Designing a minibinder against an archaeal CBS domain-containing protein

Target, a CBS domain-containing protein from Archaea: MDLKPHNLQQFGQIKVGEIMIQDPLYITPNEKISTTELLMLRKNIGGLPVVSSRDEKQLLGIITQRDIRLAKFAMSIESQTLVRDLMTSEPYVAKKTDTLKNILKKMFRFNIERLPVVNEQNQLVGLVLERNILDKLAEFLINE

Starting binder: DRDDDDDRRRRRLRRIARAIAEFLGDLMRDTPPDQRPAQAARIARVVSRFADRYANDDDDDDYYRR

Computed backbone of the complex, before any changes:
Amino acid sequence: MDLKPHNLQQFGQIKVGEIMIQDPLYITPNEKISTTELLMLRKNIGGLPVVSSRDEKQLLGIITQRDIRLAKFAMSIESQTLVRDLMTSEPYVAKKTDTLKNILKKMFRFNIERLPVVNEQNQLVGLVLERNILDKLAEFLINE
Amino acid sequence: DRDDDDDRRRRRLRRIARAIAEFLGDLMRDTPPDQRPAQAARIARVVSRFADRYANDDDDDDYYRR
Repeated sequence: MDLKPHNLQQFGQIKVGEIMIQDPLYITPNEKISTTELLMLRKNIGGLPVVSSRDEKQLLGIITQRDIRLAKFAMSIESQTLVRDLMTSEPYVAKKTDTLKNILKKMFRFNIERLPVVNEQNQLVGLVLERNILDKLAEFLINE
Repeated sequence: DRDDDDDRRRRRLRRIARAIAEFLGDLMRDTPPDQRPAQAARIARVVSRFADRYANDDDDDDYYRR
């Protein structure tokens, strides 16, 4: 029996909650872009979920280094520019119970490299990255 | 000058990269025909980034600025 089809079925049934970044860094809409960019640089982060507040953590958006870089190139950033001014509002999301197969398909369909993970109250609970899914897939392929 | 360990690692990388590309191609097989070239290009980019991380032992290529 060829083990590749069996291993790939097992991979496809893994849940987002099993591989997501727990307790991801986030930011709020009122933060300045300059502060946000510094945080991304210092933590080596390409994108941050944006939440309503530290207490409620309602997901509002996502902001990326690409968003900031493009805005700088377009001369659209001033010293008072806020995260809310550049973030992608109402981003696609994942749930902890989504399967890796379905999330990877969603990422490819919509050209997305990272998805915030939310609970039923739309509160941020994690972050799932395309690269982490692919690393997990590679583990299953190496296991022969 | 041949390093057997380097050759083994390169062969393993090529095998893994090919398998990832095949998996992604199968996953996205319902892509409309007019979108298939863009899909194939994206699969190639994703596989290339994976291979670069694997070859360079780099954990965080998306966050790395060049």

All structures and outcomes here are model predictions, untested by experiment.

Mutant 1. Problem: In the binder's first helix, Phe23 packs against target Leu8, Phe11 and Leu137, while loop residue Asp61 only grazes target Arg131. What does F23E/D61E do? Solution: Predicted affinity is lower, and the starting design remains the running best. Glu23 keeps both leucines but loses Phe11, and Glu61 finds no steady partner. A carboxylate among hydrophobic side chains is the likelier cost, although the two mutations are not separated.

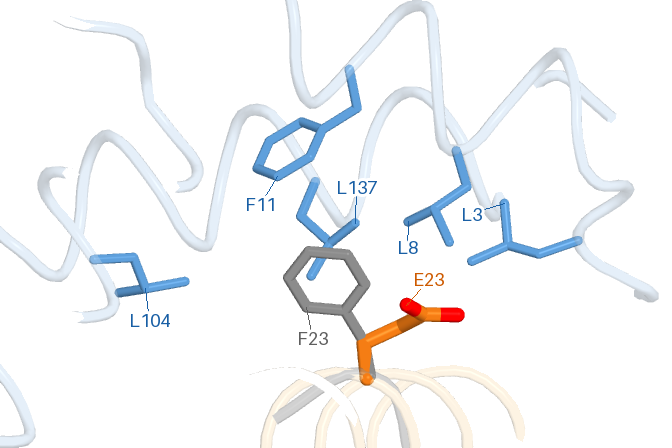
F23E near target Leu8, Phe11 and Leu137, with the old side chain gray, the new one orange and target residues blue. Here and below, any dashes link polar atoms that lie close in one sampled model; the text follows the consensus of the predictions, so the two can differ.

Mutant 2. Problem: Phe50, in the binder's second helix, rests on target Ala138. How does F50W compare? Solution: The modelled interaction gets stronger, and this mutant becomes the running best. Trp50 keeps Ala138, adds packing on target Leu134 and hydrogen-bonds to target Asp135. The indole probably suits this spot because it offers both a broad nonpolar face and an NH donor. Binder Ile16 also picks up target Ala138, and binder Tyr64 reaches target Ile21.

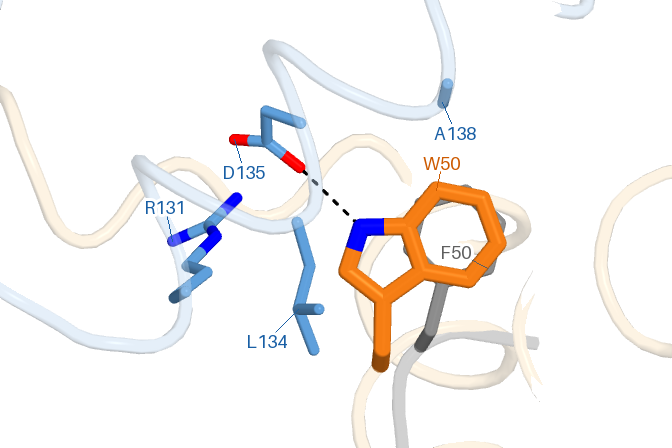
F50W with target Arg131, Leu134, Asp135 and Ala138.

Mutant 3. Problem: Binder Trp50 now touches target Leu134, Asp135 and Ala138. What happens with the flexible, nonpolar side chain of W50M? Solution: Predicted binding is weaker, so Trp50 stays. Met50 holds only Leu134, and although binder Tyr54 takes up Ala138, the hydrogen bond from position 50 is gone. Hydrophobicity alone seems insufficient here.

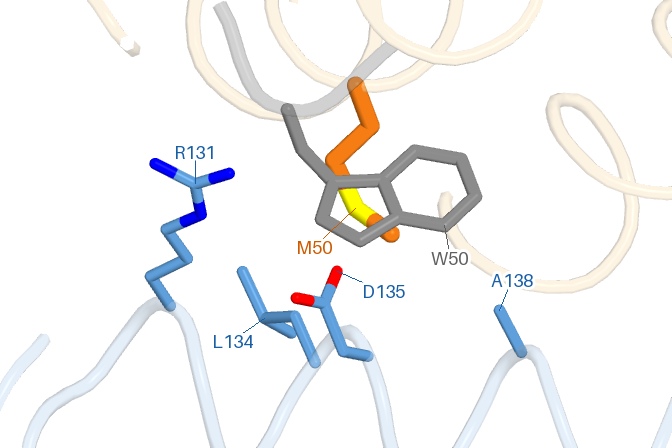
W50M beside target Leu134, Asp135 and Ala138.

Mutant 4. Problem: Val46, in the binder's second helix, lies against target Phe108 and Glu130. What is the effect of adding a methylene group with V46I? Solution: The modelled interface deteriorates, and the mutation is dropped. Ile46 touches the same two residues, so these contacts do not explain the result, though space may be tight. A salt bridge between binder Asp60 and target Arg131 also disappears.

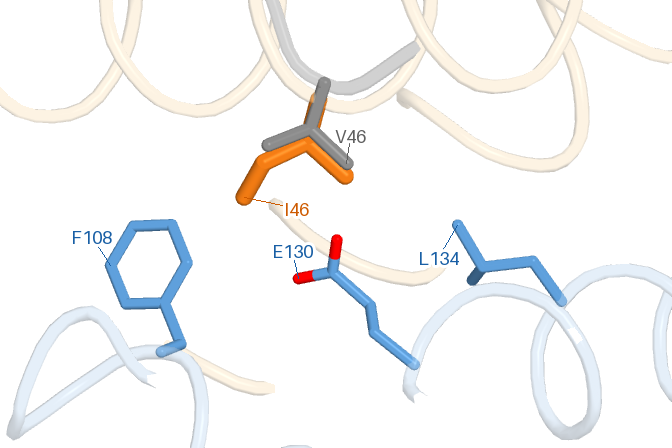
V46I with target Phe108, Glu130 and Leu134.

Mutant 5. Problem: Also in the second helix, binder Arg42 packs on target Phe108 and Asn111, hydrogen-bonds to Asn111 and forms a salt bridge with target Glu130. What follows from reversing its charge with R42E? Solution: By the model, this mutant is less likely to bind, and Arg42 is retained. Glu42 keeps only Phe108. It probably suffers both from losing the polar links and from bringing negative charge near Glu130. A new salt bridge from binder Arg53 to target Glu113 does not make up the difference.

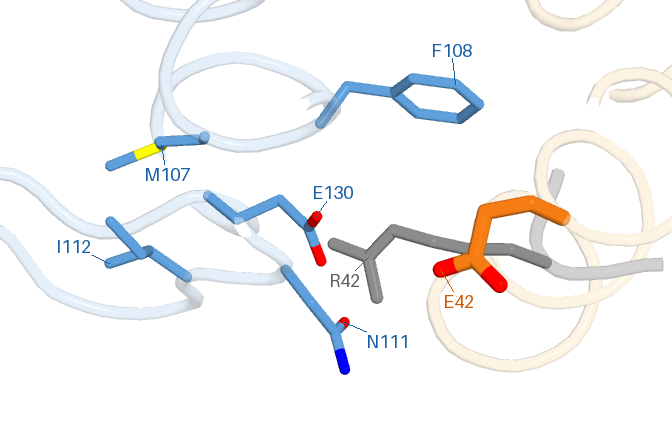
R42E among target Phe108, Asn111, Ile112 and Glu130.

Mutant 6. Problem: Binder Trp50 packs on target Leu134 and Ala138 and donates a hydrogen bond to target Asp135. How does a positive charge, W50R, fare there? Solution: Predicted affinity is much lower, leaving the running best unchanged. Arg50 forms a salt bridge with Asp135 and touches Leu134, but it loses Ala138, and the binder shifts on the target. A charge pair apparently cannot replace the ring's broad packing.

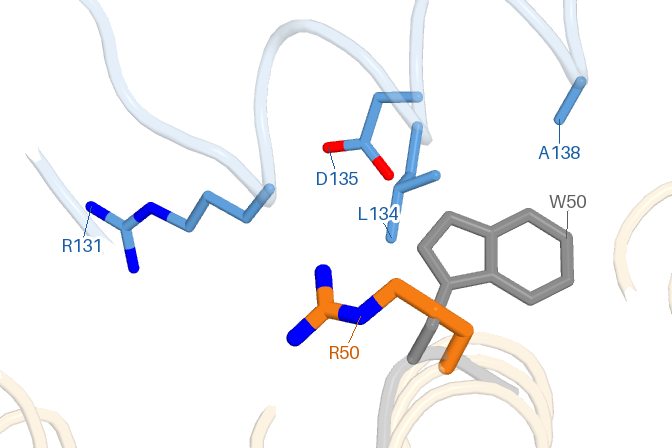
W50R next to target Arg131, Leu134, Asp135 and Ala138.

Mutant 7. Problem: In the binder's first helix, Ile20 packs on target Leu137, and Glu22 brushes target Met1 and Asp2. What comes of I20Y/E22R? Solution: The modelled interaction gets far weaker, and neither mutation is kept. Tyr20 packs on target Leu134 and Leu137 and hydrogen-bonds to the backbone of Leu134 and Asp135, while Arg22 has no lasting contact. The added contacts do not account for the decline. Tyrosine may be too bulky, but Arg22 could also contribute.

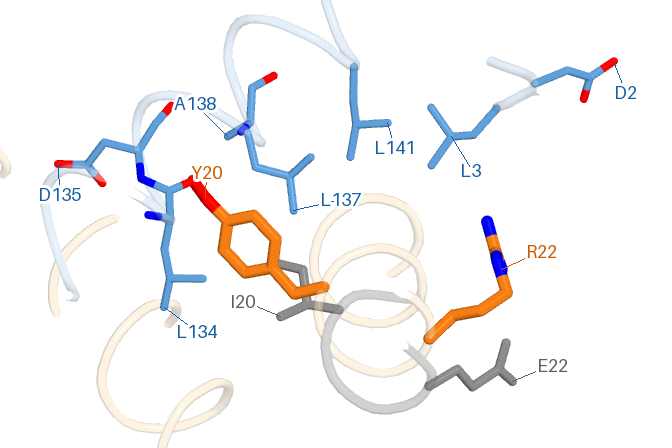
I20Y/E22R with target residues including Asp2, Leu134, Asp135 and Leu137.

Mutant 8. Problem: Tyr63, in the binder's terminal loop, leans on target Lys43 and Ile45. Does Y63D change the prediction? Solution: Predicted binding is about the same, and the running best stands. Asp63 only skims target Asn44, Gly46 and Arg131, suggesting that the tyrosine's packing contributes little. The bridge from binder Asp60 to target Arg131 vanishes here too, so it seems dispensable.

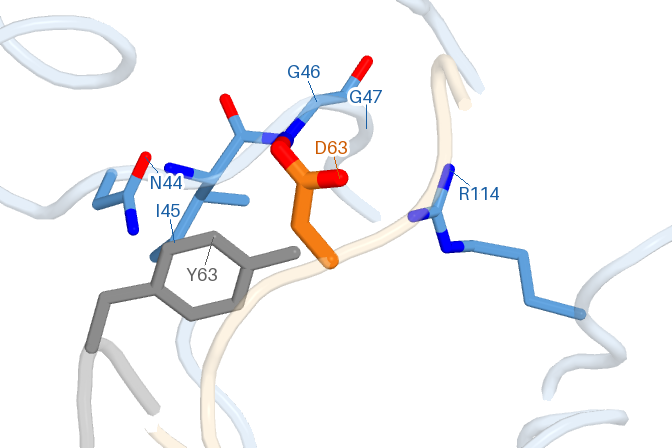
Y63D near target Asn44, Ile45 and Gly46, with the old binder laid onto the new pose.

Mutant 9. Problem: Leu24, in the binder's first helix, packs on target Leu104 and Phe108, and loop residue Asp60 pairs with target Arg131. What does L24F/D60Y bring? Solution: The modelled interface deteriorates sharply, so both mutations are discarded. Phe24 keeps its partners and adds target Leu134, while Tyr60 trades the salt bridge for packing on target Gly46. Since mutant 8 loses that bridge without harm, crowding by Phe24 is a plausible cause, though it is not tested alone.

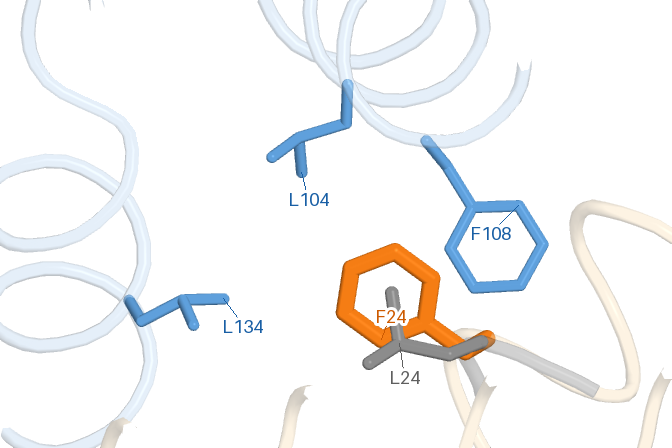
L24F against target Leu104, Phe108 and Leu134.

Mutant 10. Problem: Asp58, in the binder's terminal loop, makes only glancing contact with target Arg131. What happens when D58P restricts the backbone? Solution: Predicted affinity is essentially unchanged, and the mutation is not adopted. Pro58 is just as loosely associated with Arg131, and binder Tyr64 lets go of target Ile21. This part of the loop probably carries little of the interaction.

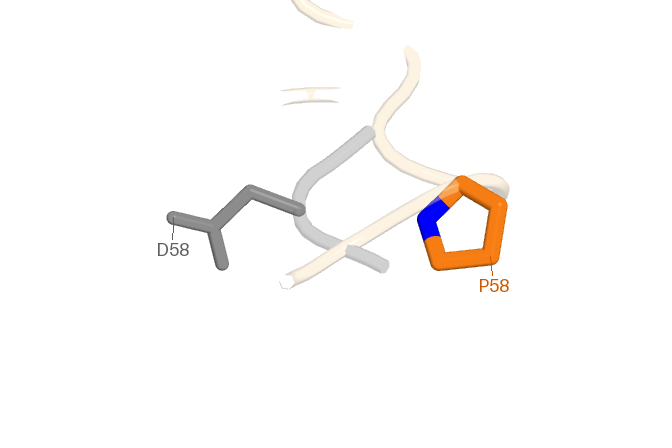
D58P, with the old binder laid onto the new pose and no target residue close enough to draw.

Mutant 11. Problem: Arg15, in the binder's first helix, hardly reaches target Met1. How does the hydrophobic replacement R15L perform? Solution: By the model, the mutant is about as likely to bind as the running best, which stays in place. Leu15 has no steady target contact, so it presumably has little to bury. A salt bridge appears between binder Asp30 and target Arg109, and the one from binder Asp60 is lost.

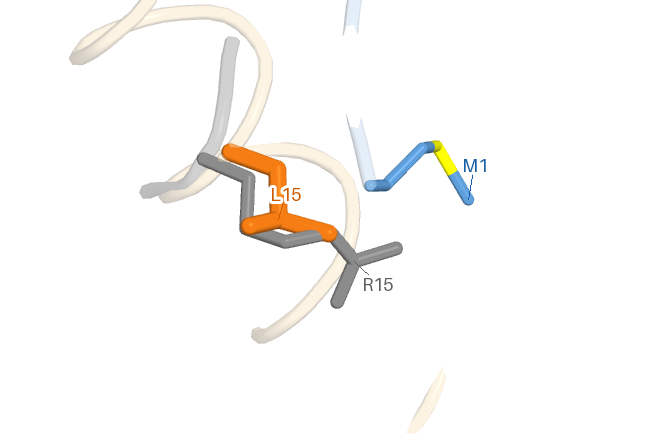
R15L near target Met1.

Mutant 12. Problem: Binder Phe23 sits against target Leu8, Phe11 and Leu137. What results from F23L, which is smaller but still nonpolar? Solution: Predicted binding is far weaker, and Phe23 stays. Leu23 keeps Leu8 and Phe11 but loses Leu137, and the binder moves into a different pose. Both leucine and the glutamate of mutant 1 miss one of the three partners, which suggests that the ring is needed to span them.

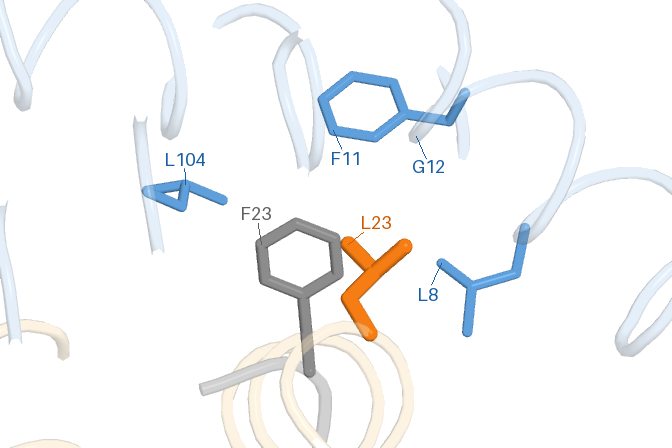
F23L with target Leu8, Phe11 and Leu104, the old binder laid onto the new pose.

Mutant 13. Problem: Asp30, in the loop after the binder's first helix, forms a salt bridge with target Lys105, and binder Tyr63 packs on target Lys43 and Ile45. What does D30W/Y63T do? Solution: The modelled interaction gets much weaker, and the pair is set aside. Trp30 merely grazes Lys105, as Thr63 does target Asn44. Position 63 tolerates aspartate, so suspicion falls on the loss of charge pairing at position 30, although threonine's effect is not isolated.

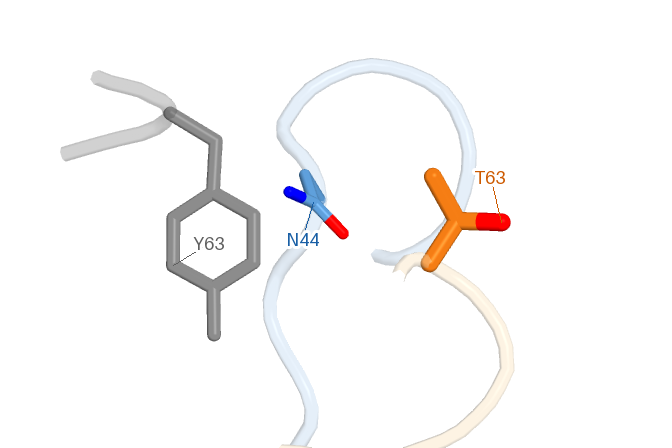
Y63T beside target Asn44, with the old binder laid onto the new pose.

Mutant 14. Problem: In the binder's first helix, Arg12 packs on target Ile142, and Ile16 on target Ala138 and Ile142. How does R12F/I16V compare? Solution: Predicted affinity is markedly lower, so the running best is unchanged. Phe12 still touches Ile142, while Val16 keeps Ala138 and exchanges Ile142 for target Leu141. Binder Asp30 and Asp60 also lose their salt bridges. The shorter valine may alter how the helix sits, but either mutation could be responsible.

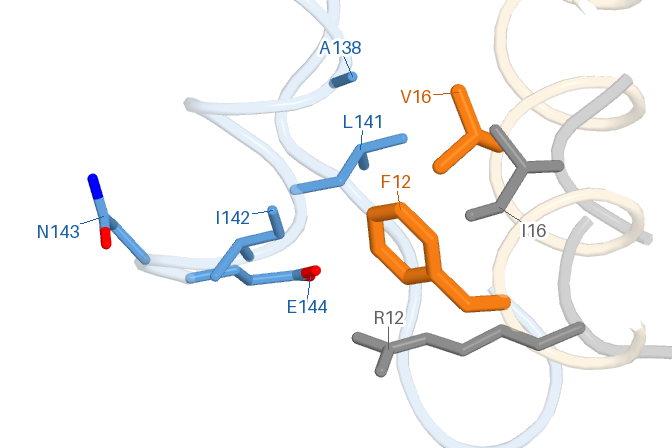
R12F/I16V along target Ala138, Leu141 and Ile142.

Mutant 15. Problem: Binder Ile16 contacts both Ala138 and Ile142 on the target. What is the effect of enlarging it with I16W? Solution: This mutant is less likely to bind, by the model, and isoleucine is kept. Trp16 packs only on Ile142. The large, flat ring probably cannot settle against Ala138 as the more compact aliphatic side chains do.

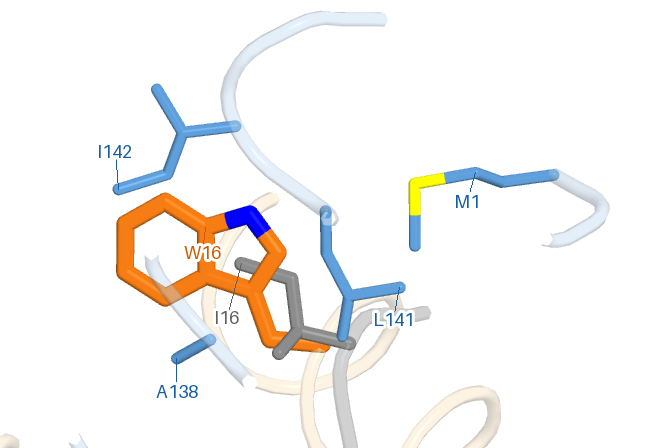
I16W with target Ala138, Leu141 and Ile142.

Mutant 16. Problem: Binder Val46 packs on target Phe108 and Glu130, and binder Asp61 lightly touches target Leu129, Arg131 and Asn132. What follows from V46A/D61P? Solution: The modelled interface improves, and both mutations enter the running best. Ala46 touches only Phe108, and Pro61 brushes target Asn44, Ile45, Gly46 and Gln65. Binder Gln39 and Arg42 gain hydrogen bonds to the backbone of target Phe108 and Ile112, respectively. Alanine may let the second helix sit closer, consistent with the decline for isoleucine, and proline may steady the loop. Neither can be credited alone.

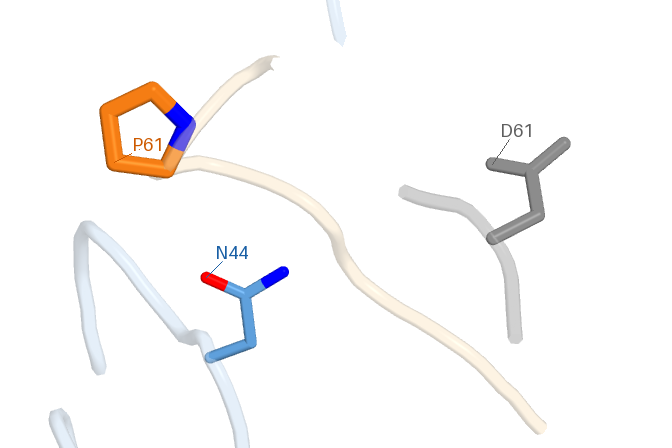
D61P near target Asn44, with the old binder laid onto the new pose.

Mutant 17. Problem: Binder Trp50 still engages target Leu134, Asp135 and Ala138, while binder Asp60 now only skims target Asn44 and Arg131. What does W50I/D60E give? Solution: Predicted binding is weaker, and neither mutation is carried forward. Ile50 touches only Leu134, and Glu60 has no steady partner. Binder Tyr54 picks up Ala138 as binder Ile16 loses it. The resemblance to W50M points to the missing indole, though Glu60 may play a part.

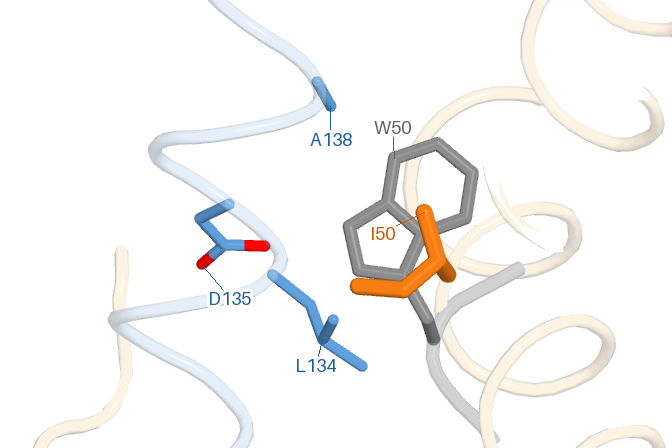
W50I beside target Leu134, Asp135 and Ala138.

The overall best is mutant 16, which differs from the start by V46A/F50W/D61P. Its predicted affinity is higher than the starting design's, and its interface is modelled with confidence.

Final binder: DRDDDDDRRRRRLRRIARAIAEFLGDLMRDTPPDQRPAQAARIARAVSRWADRYANDDDDPDYYRR

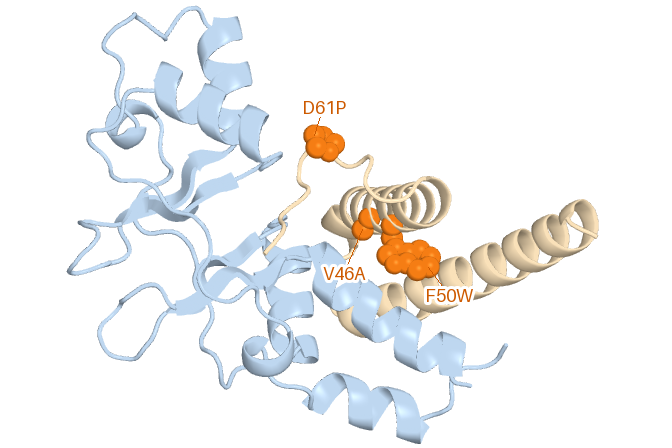
The whole final complex, with the target pale blue, the binder pale orange and side chains that differ from the start as orange spheres.

The predictions favor two binder helices that cover the target's hydrophobic surface with closely fitted side chains. Position 23 wants phenylalanine, spanning target Leu8, Phe11 and Leu137. Position 50 does best with tryptophan, which covers target Leu134 and Ala138 and hydrogen-bonds to Asp135. Medium-sized aliphatic residues are favored at position 16 and, on evidence from paired mutations, at 20 and 24. Position 46, facing target Phe108, appears to prefer a small side chain.

Around this core, the predictions favor Arg42 opposite target Asn111 and Glu130 and, less certainly, Asp30 opposite target Lys105. Binder Leu27, Met28 and Ile43 add packing, and binder Arg49 and Arg53 add salt bridges, but none of these is varied. Binder positions 15, 58 and 63 each tolerate a substitution without gain. The changes to avoid, by the model, are shrinking the aromatic side chains at 23 and 50 or making them charged, reversing the charge at 42, and adding bulk at 16, 46 and probably 20 and 24.